# Side-chain swaps in a nanobody against an oyster sulfhydryl light chain

Methionine is the signature residue of this site on the sulfhydryl light chain of oysters (Ostreidae), recurring along helices flanked by polar loops. The binder is a nanobody, and all structures and binding effects here are computed predictions, not measurements.

Target: MSSSNTNPFGEQTYQLKDDMAADFSEAFEMYAKGRGFIHQDILKELLELVEQPMPEDEIKDIIETMCKGSSRLDLEAFLQIMTHKMRSTDPIEQLRDAFKEIDADGSGSIDRSELKEMMMSMMSNDYTEEEIDAMIDKADLDGDGEIDFEEFVAMMNDANP

Starting nanobody: QVQLQESGGGLVQPGGSLRLSCAASGSTISGADVGWYRQAPGKQREPVAISNSGGIESYAEPVKGRFTISRDNAQNKVYLQMNSLKPEDTAVYYCWLLSLRRFLLSWGQGTQVTVSS

Here is the predicted structure of the unmutated complex.
């Protein structure tokens, strides 16, 4: 038997609680000083103030991916960064974000070729294409069947060597 | 097959401490992200702590300053030291192990922590 009747990774996603969002907003305003934004150079200090420090490399990546290179960050952008950061303590949210990027229509499922592309992207250094094909074949897929996120997580658990 | 087994839970008074252990078998924790999450009945799971493969530790806001994650790669174990416990910490605590490179995600069956006077 697996670990529980309820898969803890399949039904829930992390979101900022209202009191945390309020605390982060207050800290943001200390640096924005009524302007409605902060410069990206200040982000590191703000993260340290809220006790969520982040390496410089990660800060650069987040600015490029979430802020499209803007030198200014408004409150909404900061709260999105904090939501992303806080979700990093939950590995399933990292997997869910990757799954969402492939699920372009937001249906909550992907087909076999999309699944293969995701697995090749994640695992190509450790697995050959043939091994990935075998993992997908081993899953109980019916032709044009679709894989939802819970089934993908189950594949990872069941595929342990 | 990778398996994780938590232990160390129990009943404790507010302000008390517990140390949770998680024994991994079937794969090494070295080079993997390991961590803890918790879930109280009828509530959403909450992240608690992570020790990533590079040794960087991160904590959910409600437990910062009170909980400490650690790992012992040689014994293949993960720990959660929980101090200054509050009734709000009452939950089943699960350890987990993730390595995308190894296509590996596993979690344990959980250990109950109850903080009550």

Numbering is sequential along each chain, not by an antibody scheme. Every swap is in the binder and is compared with the parent, the best design so far.

## Trial 1

Does G54K, in CDR2, reduce the binder's hold on the target?

Result: No, the predicted hold becomes firmer, and K54 is carried forward. Neither glycine nor lysine touches the target steadily, so local contacts don't explain the gain. Elsewhere, binder I50 and L100 gain packing against target S88 and A98, respectively.

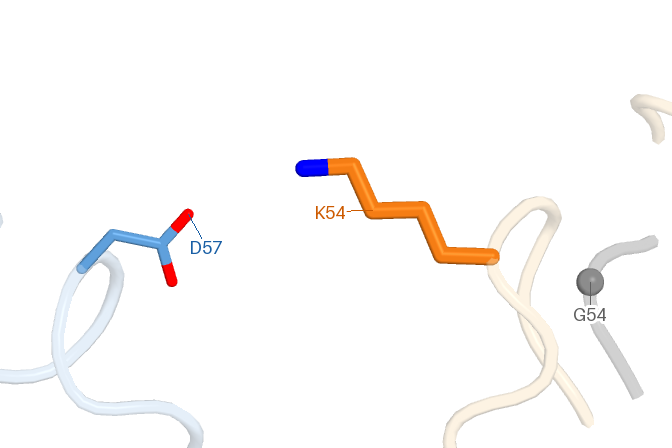
G54K near target D57, with the old side chain gray, the new one orange and target residues blue. Dashes in these pictures mark polar contacts in a single prediction; the description keeps to bonds found in a majority of the models.

## Trial 2

Is L104N+L105T, in CDR3, better, worse or a tie?

Result: Far worse in predicted binding, with no reliable placement on the target. In the parent, L105 rests against target F9 and M156, while L104 grazes M156 and N160. Polar replacements probably suit this greasy surface poorly, though neither swap is tested alone.

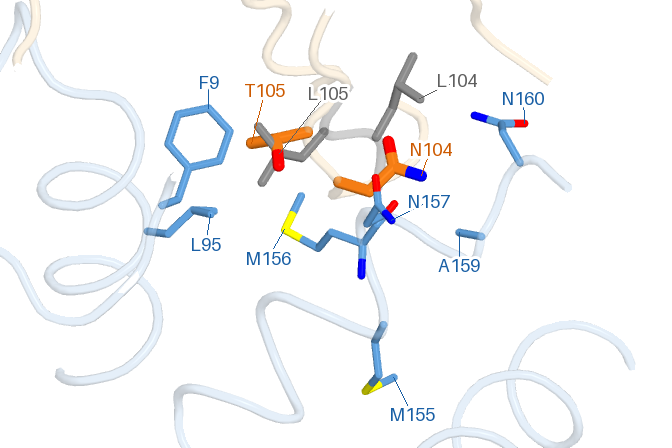
L104N+L105T laid onto the parent's pose, near target F9, M156 and N160.

## Trial 3

Consider R101W in CDR3. Does it raise, lower or preserve binding?

Result: It lowers predicted binding, and the pose becomes uncertain. The arginine only brushes target M122, M123 and D126. A flexible cation may suit this partly acidic edge better than a rigid, bulky ring.

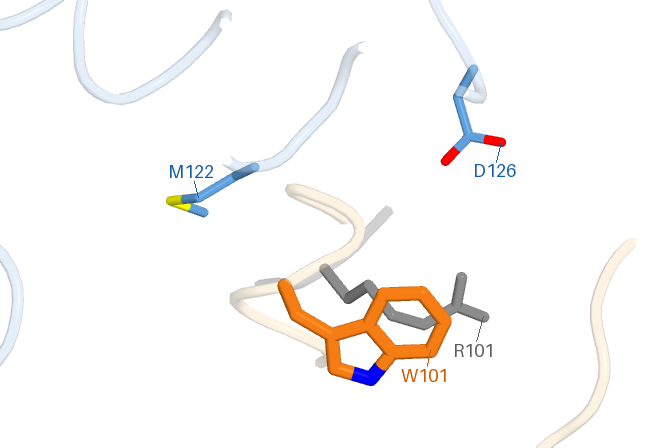
R101W beside target M122 and D126.

## Trial 4

Does L100I, in CDR3, loosen the binder's grip?

Result: Yes, the predicted grip is weaker. Leucine lies against target A98 and M156; isoleucine keeps A98 and gains L95 and M122, but loses M156. Both are hydrophobic, so shape is the likely cause: isoleucine branches closer to the backbone.

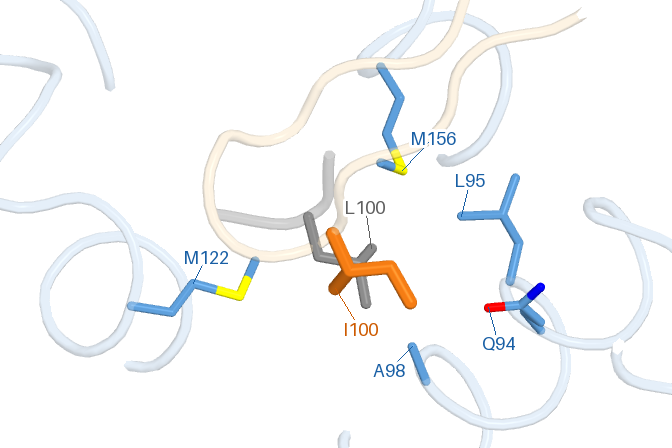
L100I among target L95, A98, M122 and M156.

## Trial 5

Which tag fits S58N+R102H+F103D: better, worse or tie?

Result: Worse by a wide predicted margin, with no dependable pose. In the parent, CDR2's S58 hydrogen-bonds to target K85, and CDR3's R102 bonds through its backbone to target Y127. F103 nestles among target M119, M123, F152, M155, M156 and A159. Burying aspartate's charge there is a plausible cost, but the swaps cannot be separated.

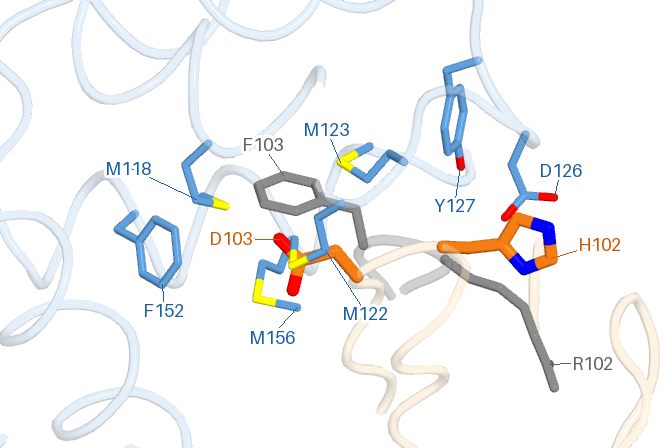
R102H+F103D laid onto the parent's pose, near target M123, Y127, F152 and M156.

## Trial 6

Take N52E+L100F. Does binding rise, fall or stay level?

Result: Predicted binding rises, and both swaps join the parent. In CDR2, N52 has no lasting contact, whereas E52 hydrogen-bonds to target S88. F100 keeps leucine's contacts with target A98 and M156 and adds Q94, L95 and M122. The broad ring may fill this hollow more fully, though either swap could supply the gain.

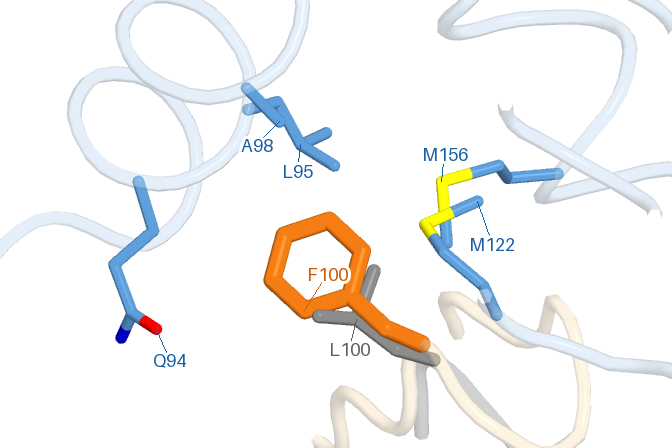
L100F among target Q94, L95, A98, M122 and M156.

## Trial 7

Does I56V+S99K+L105N weaken the hold on the target?

Result: Yes, the predicted hold is much weaker, and the pose is unresolved. The parent's I56, in CDR2, leans on target M54 and E58. In CDR3, S99 skims target M156, while L105 packs against it and shares a backbone hydrogen bond with it. Charged and polar side chains may be unwelcome beside this methionine, but no swap is isolated.

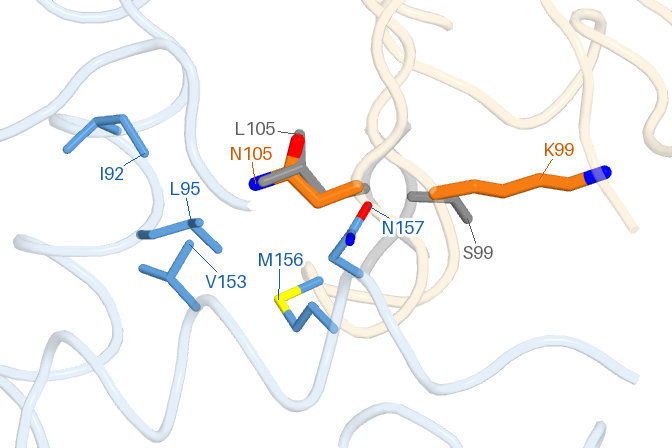
S99K+L105N laid onto the parent's pose, near target I92, L95 and M156.

## Trial 8

How would you tag I56S+E57I+F103M: better, worse or tie?

Result: Better, by prediction, and all three are carried forward. S56 trades isoleucine's packing on target M54 and E58 for a hydrogen bond to target K85. I57 keeps glutamate's backbone bond to K85 and adds packing and a backbone hydrogen bond with target P53. M103, flexible and still nonpolar, retains target M119, M123, M155 and M156 but gives up M135, F152 and A159.

Binder E52 loses its bond to target S88 and sits near the like-charged target E58. Closer pairing along CDR2 may outweigh these losses, but the credit belongs to the set.

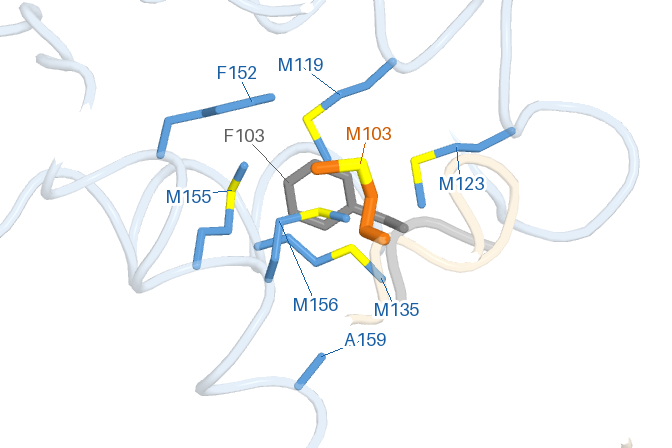
F103M among target M119, M123, F152, M155 and M156.

## Trial 9

Consider R101F. Is binding raised, lowered or preserved?

Result: Predicted binding is sharply lowered, and no trustworthy pose emerges. In this parent, R101 forms a salt bridge with target D126. Phenylalanine cannot make that charge pair, which probably contributes to the drop.

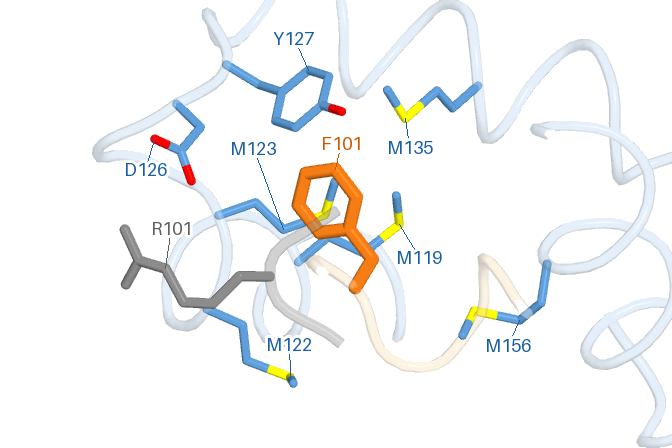
R101F laid onto the parent's pose, near target M122, M123 and D126.

## Trial 10

Does L98I+R101F, both in CDR3, reduce the hold?

Result: Yes, the predicted hold is reduced. I98 keeps leucine's packing against target P91 and Q94 and adds L95. F101 gives up the salt bridge and merely grazes target M122, M123 and D126. The drop is smaller than with R101F alone, so I98 appears to compensate partly, perhaps through its extra packing.

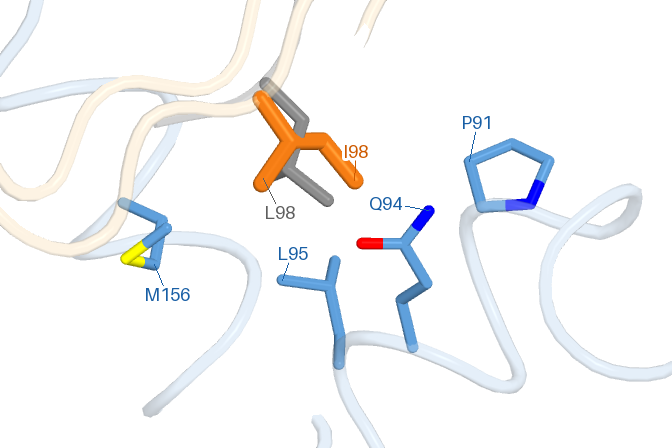
L98I beside target P91, Q94 and L95.

## Trial 11

Is S58Y+F100M better, worse or a tie?

Result: Far worse in predicted binding. S58 hydrogen-bonds to both the backbone and side chain of target K85; tyrosine loses those bonds, though it packs against target M54 and K85 and bonds to target E58. M100 keeps target L95 and gains M122, but loses the ring's contacts with Q94, A98 and M156. Either loss could be responsible.

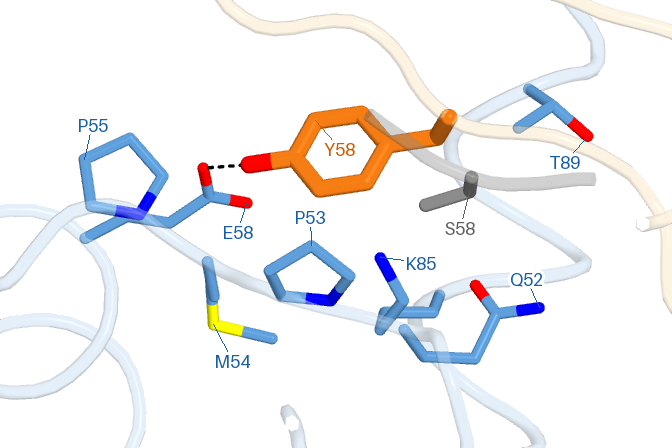
S58Y near target M54, E58 and K85.

## Trial 12

Take Y59V in CDR2. Does it raise, lower or preserve binding?

Result: It roughly preserves predicted binding, and the parent stays. Tyrosine and valine both hydrogen-bond to target Q52 through their backbone, which probably explains why the ring is dispensable.

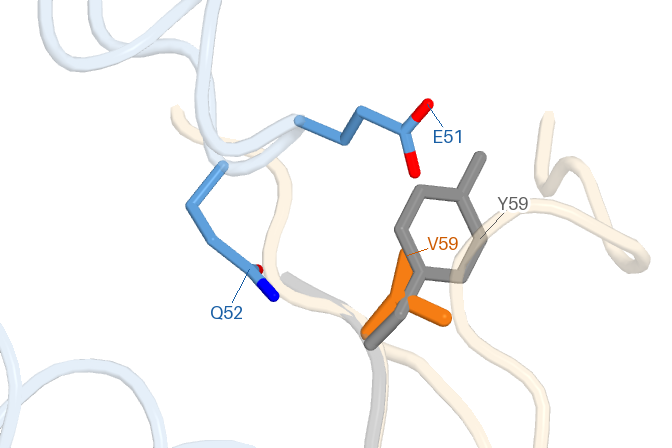
Y59V beside target E51 and Q52.

## Trial 13

Does S56G+L104Y weaken the binder's grip?

Result: Yes, the predicted grip weakens. Glycine lacks serine's hydroxyl, loses the bond to target K85 and only skims target P55 and E58. Y104 gives up leucine's packing against target N160 and just brushes target M156. Each swap removes a contact, so either may contribute.

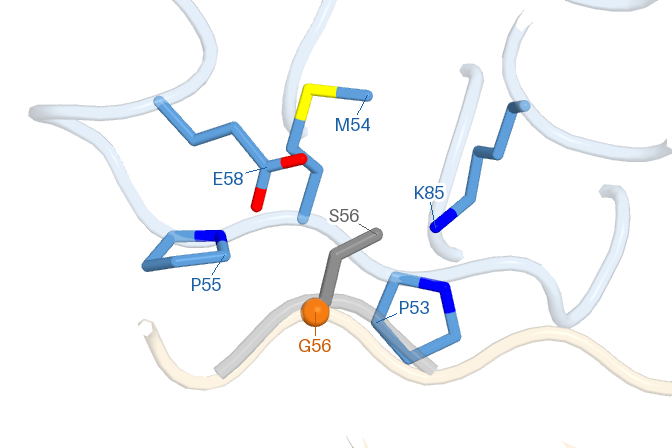
S56G near target P55, E58 and K85.

## Trial 14

Which tag fits S56H: better, worse or tie?

Result: Much worse, by prediction, with no reliable placement. Serine's small hydroxyl bonds to target K85, and histidine's ring may be unable to reproduce that geometry. Size alone is an incomplete explanation, since isoleucine occupies this position in earlier parents.

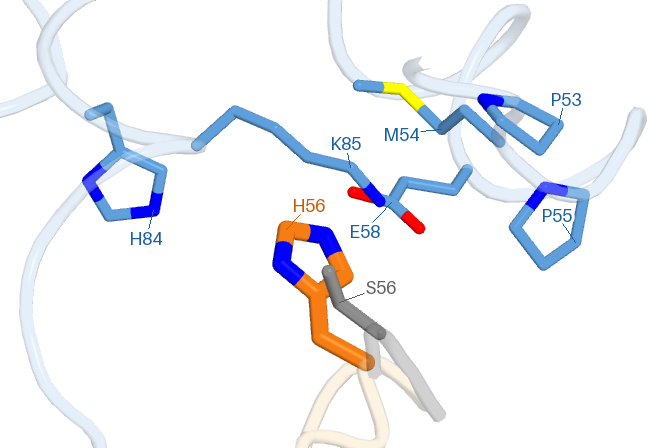
S56H near target M54, E58 and K85.

## Trial 15

Consider D33N+L98I+R101F. Does binding rise, fall or stay level?

Result: Predicted binding stays about level, and the parent is kept. In CDR1, N33 hydrogen-bonds to target Q94 just as aspartate does. I98 again adds target L95, while F101 loses the salt bridge to target D126. Only D33N distinguishes this variant from trial 10, so removing that charge seems to help in this background, although its unchanged contact doesn't show why.

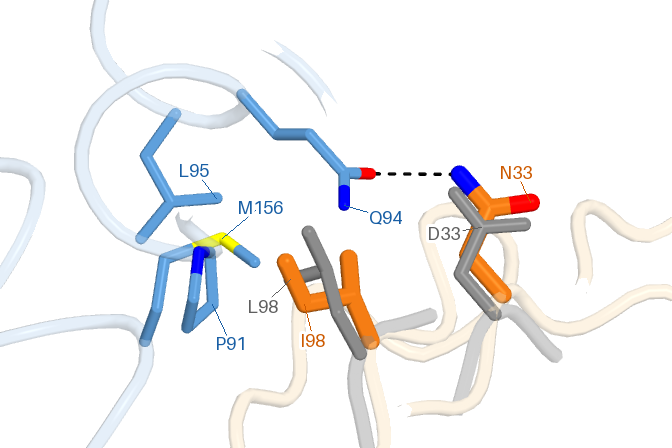
D33N+L98I near target P91, Q94 and L95.

## What this target wants

The best design comes from trial 8 and carries N52E+G54K+I56S+E57I+L100F+F103M. It is predicted to bind far better than the start, with a confidently modelled interface.

Final nanobody: QVQLQESGGGLVQPGGSLRLSCAASGSTISGADVGWYRQAPGKQREPVAISESKGSISYAEPVKGRFTISRDNAQNKVYLQMNSLKPEDTAVYYCWLLSFRRMLLSWGQGTQVTVSS

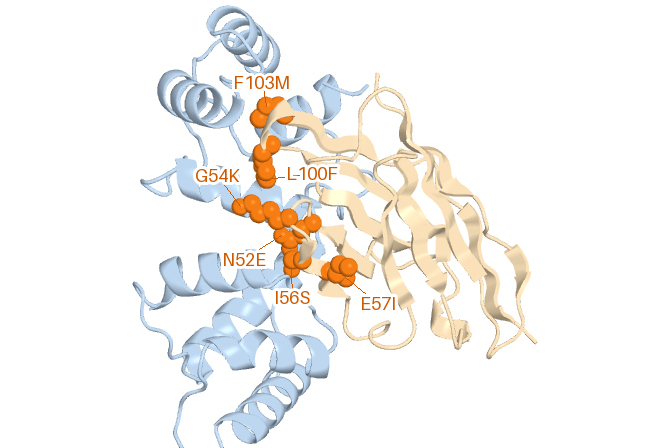
The final complex, with the target pale blue, the binder pale orange and side chains that differ from the start as orange spheres.

In CDR3, the predictions favor nonpolar side chains against the methionine-rich helices: phenylalanine at 100 over target L95, A98 and M156, methionine or phenylalanine at 103, and leucines at 104 and 105. Arginine at 101 is preferred beside target D126, although swaps elsewhere can offset its loss.

In CDR2, they favor small hydroxyl groups at 56 and 58 for target K85, with isoleucine at 57 against target P53. Position 59 bonds through its backbone and tolerates valine. Lysine at 54 helps for no evident reason. Much of this support comes from combined swaps.

The predictions argue against histidine at 56, isoleucine at 100 and a lone aromatic swap at 101. More tentatively, they also disfavor tyrosine at 58 and polar or charged side chains at 103 to 105.